Biochemist: A loop tyrosine, with its broad ring and hydrogen-bonding hydroxyl, marks this site on the DNA repair protein MmcB-related protein from Alphaproteobacteria.

The target sequence is: MNDIVDNGILGGSIPSPSLGGPQSDVAREICRGVVRLLAAHGLAAISEMPLPNGRRADVIGIAPDGGIWIVEIKSCLEDFRADHKWPEYREYSDRLFFAVLPVFPLDVLPGETGLIVADRYGGEILRPAPDHRLAAPRRKAMTLRIARASASRLSVLLDPTLPAAIGRDIFDV

The starting 63-residue minibinder is: MSLREKVYKRVEEKMDKLGVSDEKRKEIFKRVDRILDFAPPGAPEEDLKHLIPLVSVIIRYIK

Backbone model:
Amino acid sequence: MNDIVDNGILGGSIPSPSLGGPQSDVAREICRGVVRLLAAHGLAAISEMPLPNGRRADVIGIAPDGGIWIVEIKSCLEDFRADHKWPEYREYSDRLFFAVLPVFPLDVLPGETGLIVADRYGGEILRPAPDHRLAAPRRKAMTLRIARASASRLSVLLDPTLPAAIGRDIFDV
Amino acid sequence: MSLREKVYKRVEEKMDKLGVSDEKRKEIFKRVDRILDFAPPGAPEEDLKHLIPLVSVIIRYIK
């Protein structure tokens, strides 16, 4: 039995069952709170989206004006300390945040990102992210990428019998 | 007491202990309301224990 699918107005996250464990459960709970926080700020969100550089963004928010936020979830201190490539997310977002549980030691996180505290019930922006505006070609490409990923996931959610394309990342080609 | 009223009571108790100014109390309540407005409807009373750490971090960061 997978975790409960969230069917709210901002769209439910797809359950992520296969790599279970306490830290995977924590990341899922933070993700739920982050999506709610983004909704409160007027952003729609998509989770676990592949980027052109081979990384996978934990949460991407898209604002009404086309602003693109990436939120990277760190479930524990070791998770943060092992990640030396987080600056690469700046190439694909206007604003970059870390999101952590309330118990996380906030002072170890970089000062040049935004900071979100969240749990399964919600979240709050403790520190706003600097705005590093994407160049227009990169913004156009990312907007299209987000739209195609979102549409594909919605199609599969509505018709799980869709053939062959269901298991394939639309960005592999 | 409603979940919202219980959270407000805990928030006021923490702000009293920390000596939070009236101006910052308004800011803190605004943020707490945002969290509660988007919380799942009908959250069980046991979920209060999960909200308090989140709110406590907000209070200490803003105060």

How do they meet?

Structural biologist: Every structure and binding effect here is calculated, not measured. The binder's second helix lies against target R36, A40 and E124. The following loop and the early part of the third helix meet that tyrosine, target Y121, and the helix continues across target P102, V117 and L126.

Biochemist: What happens when the binder takes D33N+A39T+A43I?

Structural biologist: The predicted effect is positive, and this mutant becomes the current lead. In the binder's loop, I43 reaches target Y121 where alanine makes no lasting contact. Neither N33 nor T39 steadily touches the target, so covering the ring is a plausible explanation, though no substitution is isolated.

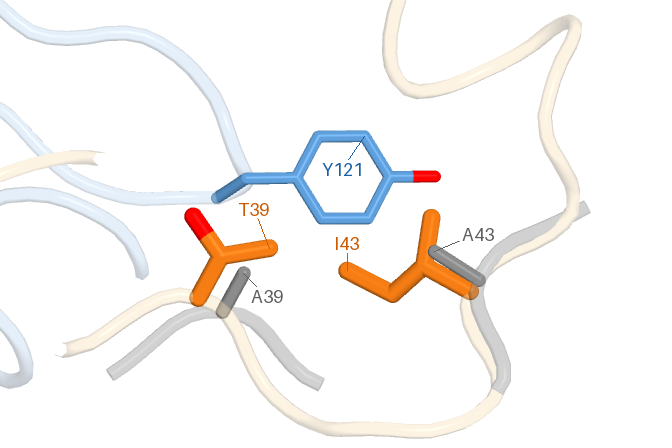
Binder substitutions A39T+A43I beside target Y121, with old side chains gray, new ones orange and target residues blue. Dashes in these pictures mark polar contacts in a single prediction; a bond that most other predictions lack is treated as absent in the text.

Biochemist: What about adding H50R+P53F+V57M?

Structural biologist: That is predicted to be strongly deleterious. In the current lead, these third-helix positions rest on target Y121, P102 and V117. The mutant cannot be placed reliably, so crowding by the larger side chains is only a guess.

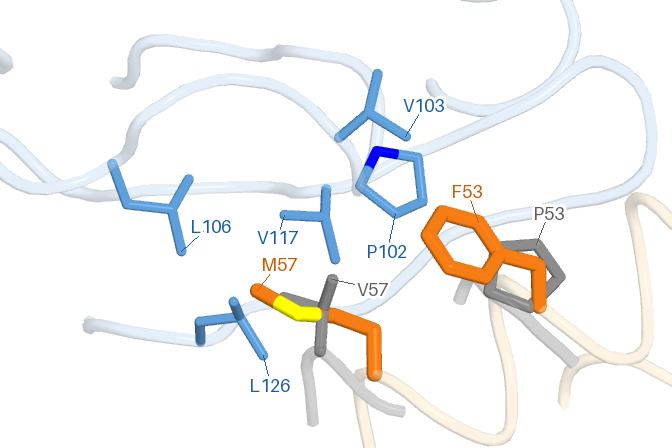
V57M+P53F with target P102, V103, L106, V117 and L126.

Biochemist: And H50Q alone?

Structural biologist: It is a poorer predicted binder. Histidine lies against target Y121, whereas glutamine leans on target R120. Losing the tyrosine contact may be the cost, even though binder R34 gains contact with target A40.

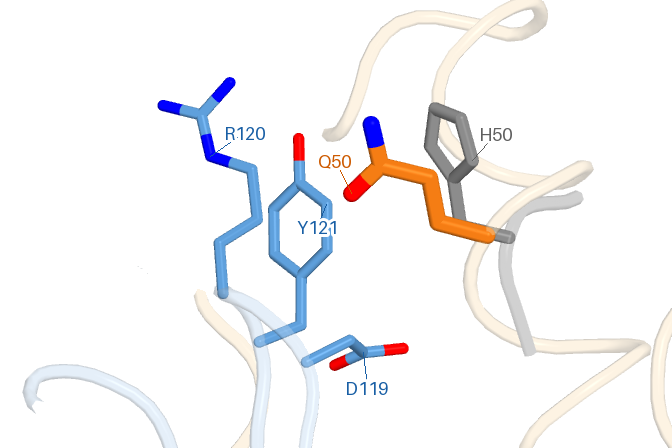
H50Q near target D119, R120 and Y121.

Biochemist: How does D47W fare?

Structural biologist: The predicted effect is negative. Binder D47, in the third helix, both touches target Y121 and hydrogen-bonds to it. Tryptophan keeps the contact but loses the bond, suggesting that extra surface cannot replace a well-placed acceptor.

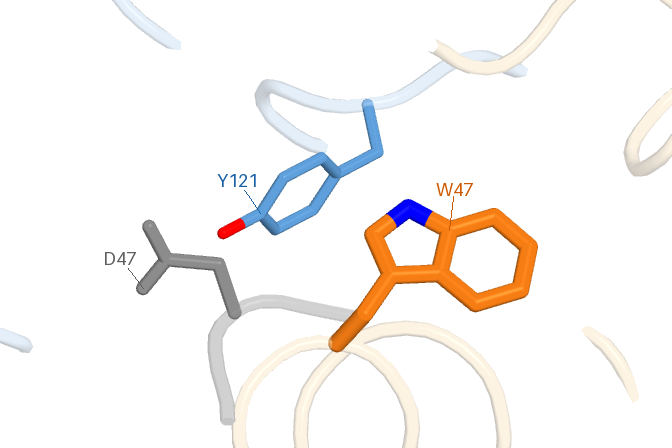
D47W beside target Y121, with the old binder overlaid on the new pose.

Biochemist: And the combination D47W+P53Y?

Structural biologist: It too is predicted to be deleterious. Binder Y53 extends proline's contact with target P102 to V103, but the hydrogen bond to target Y121 is again missing, and the wider contact apparently does not compensate.

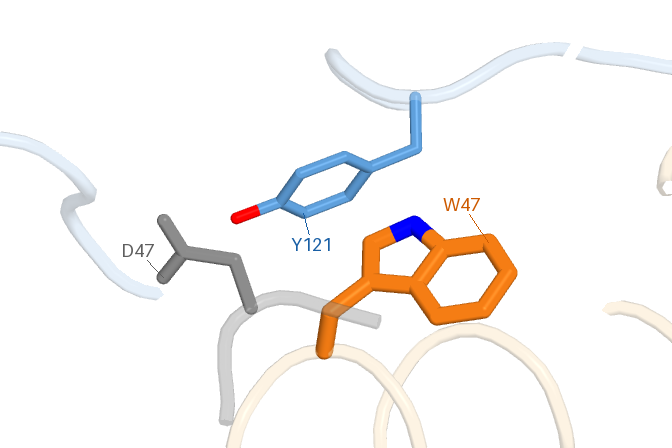
D47W in the double mutant beside target Y121, with the old binder overlaid on the new pose.

Biochemist: What does P53L do?

Structural biologist: It is predicted to be beneficial and joins the current lead. Leucine keeps the contact with target P102, while binder L54 gains target G122 and binder R34 gains target A40. Leucine may suit the helix better than proline, which lacks a backbone amide hydrogen.

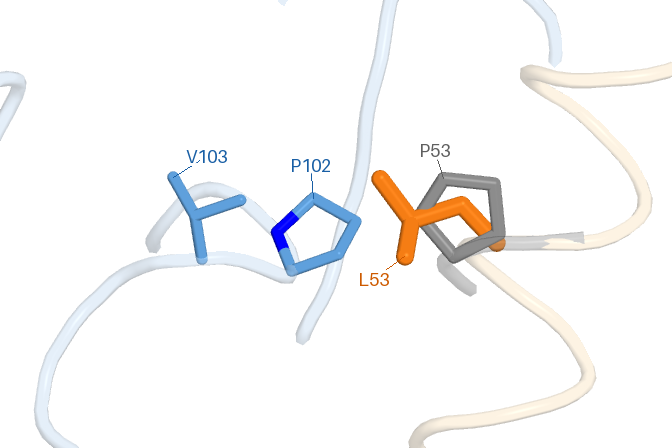
P53L against target P102 and V103.

Biochemist: How about R34N+L53M?

Structural biologist: This mutant is a poorer predicted binder. Binder R34, in the second helix, touches target A40 and H41 and forms a salt bridge with target E124. The short, uncharged asparagine only grazes that glutamate. Binder M53 still meets target P102, so I suspect mainly the lost arginine.

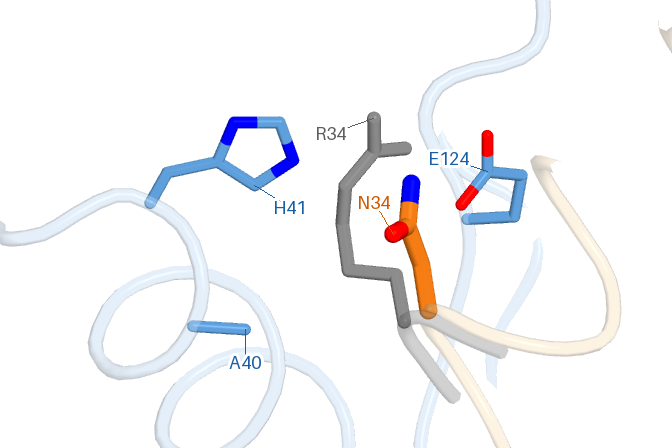
R34N with target A40, H41 and E124.

Biochemist: What comes of G42S+I62F?

Structural biologist: The predicted effect is positive, and both are carried forward. Near the binder's end, F62 reaches target L126, which isoleucine does not steadily touch, while S42 in the loop makes no lasting contact. An aromatic ring against leucine is a plausible gain, although contacts also shift elsewhere, with binder T39 now meeting target Y121.

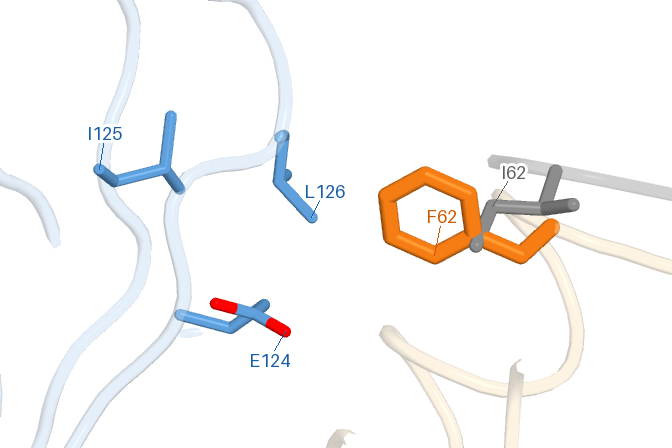
I62F near target E124, I125 and L126.

Biochemist: And R34M+H50F+I58W?

Structural biologist: That is a far poorer predicted binder, with no dependable bound arrangement. In the current lead, binder R34 and I58 both engage target E124, while H50 only brushes target D119. Removing a positive charge and adding bulk beside the glutamate could both hurt.

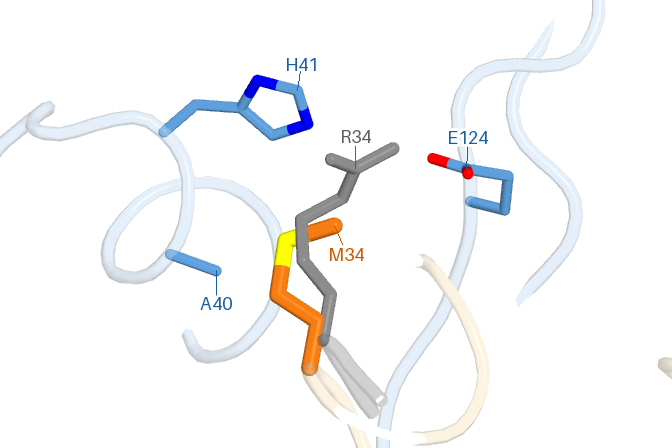
R34M with target A40, H41 and E124, the mutant overlaid on the earlier design's pose.

Biochemist: What about H50Y+Y61F?

Structural biologist: The pair is predicted to be neutral, so the current lead stays. Binder position 50 still only skims target D119, and F61 rests on target L126 as tyrosine does. That suggests the ring at 61 matters more than its hydroxyl.

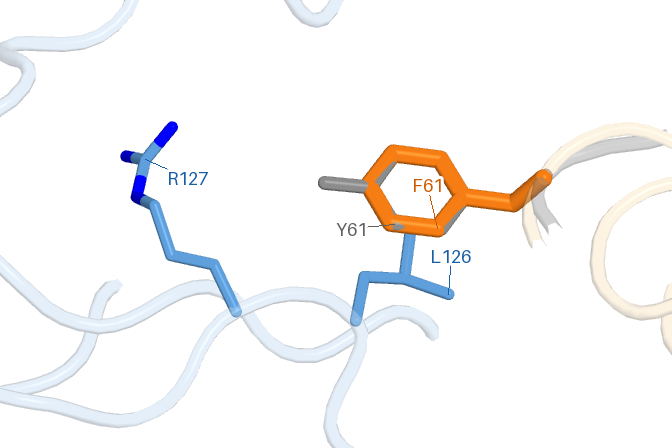
Y61F beside target L126 and R127.

Biochemist: How does R31M+R34E+L53Y compare?

Structural biologist: The predicted effect is strongly negative. Both binder arginines that pair with target E124 disappear, and one becomes an acid that could repel it. Tyrosine also adds bulk near target P102. Without a trustworthy pose, these explanations remain inferences.

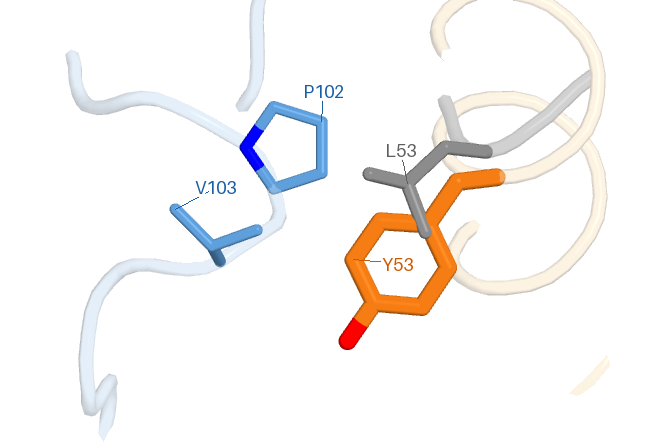
L53Y near target P102 and V103.

Biochemist: And R31K+H50R?

Structural biologist: This is a better predicted binder and becomes the current lead. Binder K31 keeps the salt bridge to target E124 but gives up arginine's hydrogen bond to the target I125 backbone. Binder R50 sits loosely by target E29 and D119, and binder D47 gains a salt bridge with target R120. Positive charge near those target acids may help, and H50R evidently need not cause the loss seen with H50R+P53F+V57M.

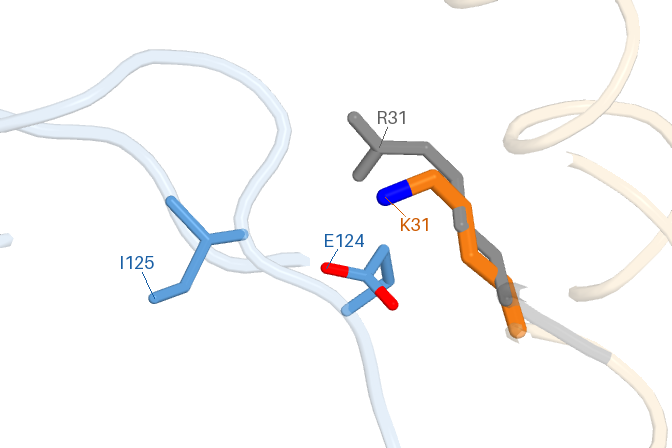
R31K with target E124 and I125.

Biochemist: What is the effect of F38W+T39W?

Structural biologist: It is predicted to be deleterious. Binder W39 adds a hydrogen bond to the target Y121 backbone, but binder P40 and I43 lose contact with that residue. Binder position 38 also loses its backbone hydrogen bond to target R36. Two bulky rings may unseat the loop.

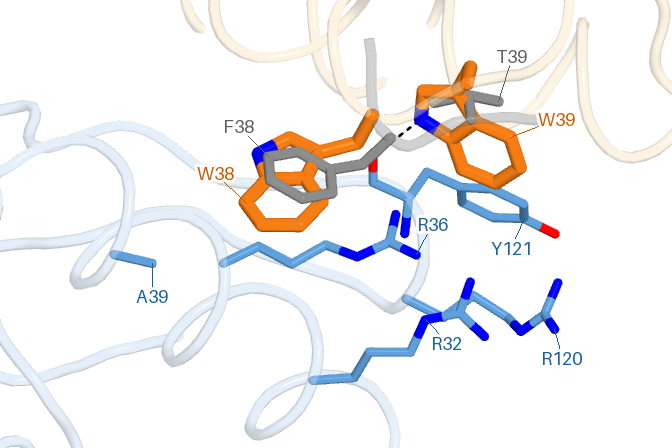
F38W+T39W with target R32, R36, A39, R120 and Y121.

Biochemist: And I43L+L51Y?

Structural biologist: The predicted effect is negative. Binder L43 still meets target Y121, and Y51 touches it more fully than leucine does. Binder I35 loses contact with target G122, but the contacts offer no clear explanation.

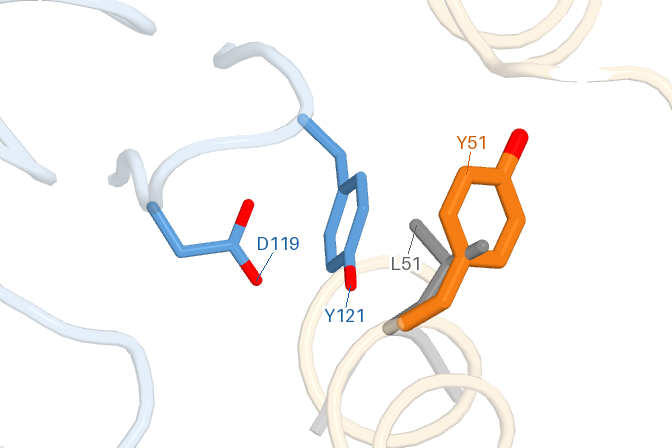
L51Y beside target D119 and Y121.

Biochemist: What about F38M+Y61H?

Structural biologist: Together they are predicted to be beneficial, and both enter the current lead. Binder M38 retains the backbone hydrogen bond and packing with target R36 and adds target A40. Binder H61 stays against target L126 and hydrogen-bonds to its backbone. Either gain might outweigh the loss of the salt bridge between binder D47 and target R120.

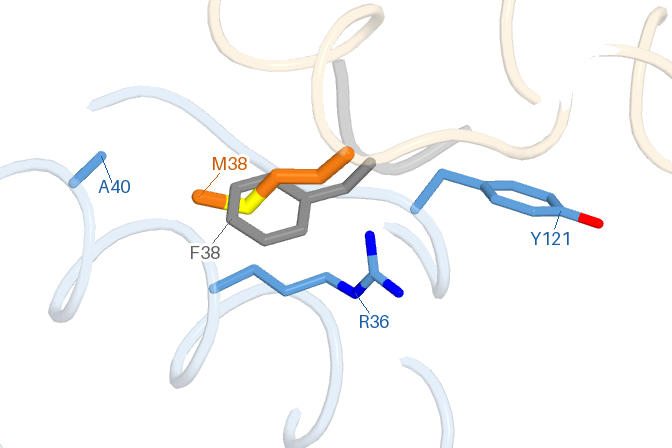
F38M with target R36, A40 and Y121.

Biochemist: How does R50K+F62H turn out?

Structural biologist: It is a much poorer predicted binder. Binder H62 hydrogen-bonds to target E124 but gives up phenylalanine's contact with target L126, and binder R34 loses its salt bridge to that glutamate. Binder K50, like arginine, hardly reaches target D119, so position 62 seems the likelier cause.

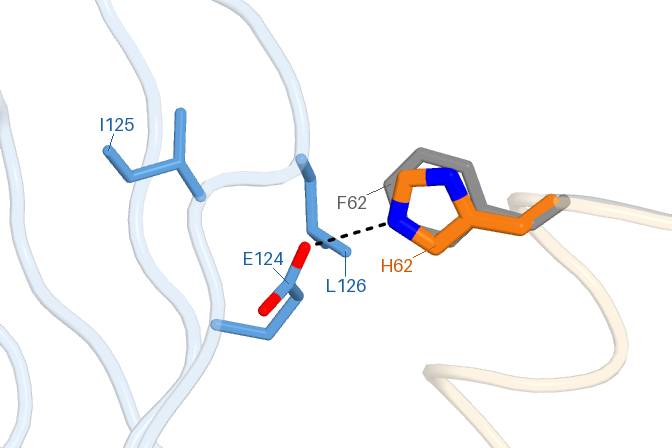
F62H near target E124, I125 and L126.

Biochemist: And M38E+R50D?

Structural biologist: That is predicted to be neutral and is not kept. Binder E38 trades methionine's packing for a salt bridge with target R36, preserving the backbone hydrogen bond. Binder position 50 is only marginally in contact with target D119 either way, which may explain why reversing its charge is tolerated, though opposing effects could cancel.

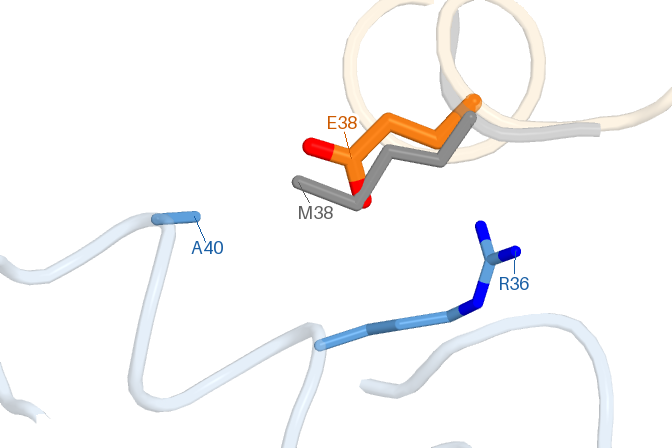
M38E beside target R36 and A40.

Biochemist: What does L53A+H61Y do?

Structural biologist: The predicted effect is positive, making this the current lead. Binder A53, like the leucine it replaces, only brushes target P102, and Y61 keeps its contact with target L126 without histidine's hydrogen bond. Those local changes explain little. Elsewhere, binder D47 and R50 gain salt bridges with target R120 and D119 respectively, so the third helix may settle differently.

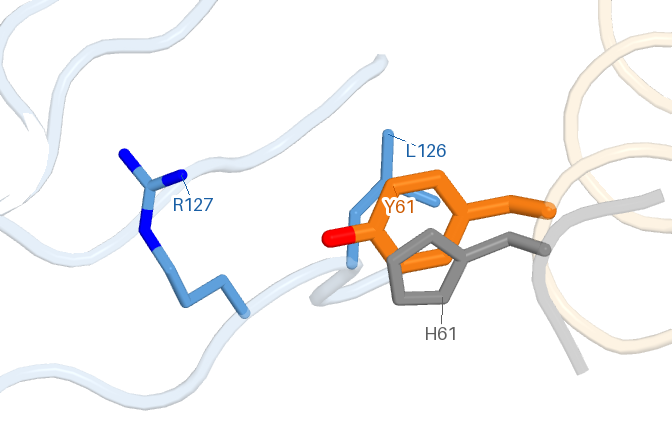
H61Y beside target L126 and R127.

Biochemist: Which design is best overall?

Structural biologist: That one, a far better predicted binder than the start, with a confidently modelled interface. It carries R31K+D33N+F38M+A39T+G42S+A43I+H50R+P53A+I62F.

Its sequence is: MSLREKVYKRVEEKMDKLGVSDEKRKEIFKKVNRILDMTPPSIPEEDLKRLIALVSVIIRYFK

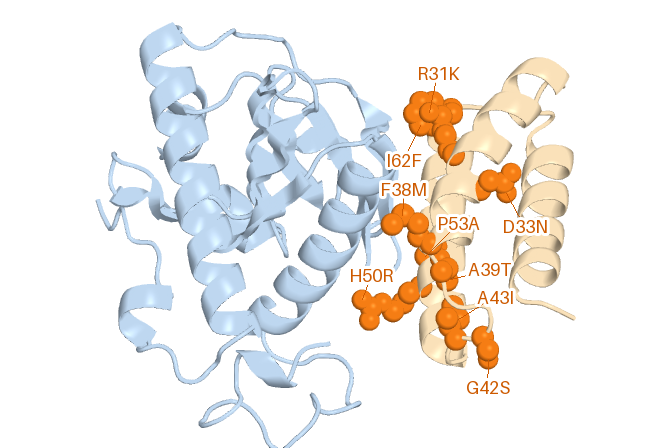
The final complex, with the target pale blue, the binder pale orange and side chains that differ from the start as orange spheres.

Biochemist: So what does this target want from a binder?

Structural biologist: The predictions favor surrounding target Y121 with modestly sized binder side chains, T39, P40 and I43, plus a hydrogen bond from D47, which also pairs with target R120. They favor positive charges at binder 31 and 34 for target E124, aliphatic residues at 54 and 57 over target P102 and V117, and aromatic rings at 61 and 62 against target L126. Binder 38 accepts different side chains where its backbone bond to target R36 survives. Alanine suffices at 53, and arginine at 50 pairs with target E29 and D119, though that charge seems negotiable.

They disfavor tryptophan at binder 47, glutamine at 50, paired tryptophans at 38 and 39, removing the positive charge at 34, and histidine at 62. Only the first two warnings rest on single substitutions, while the others are inferred from combinations.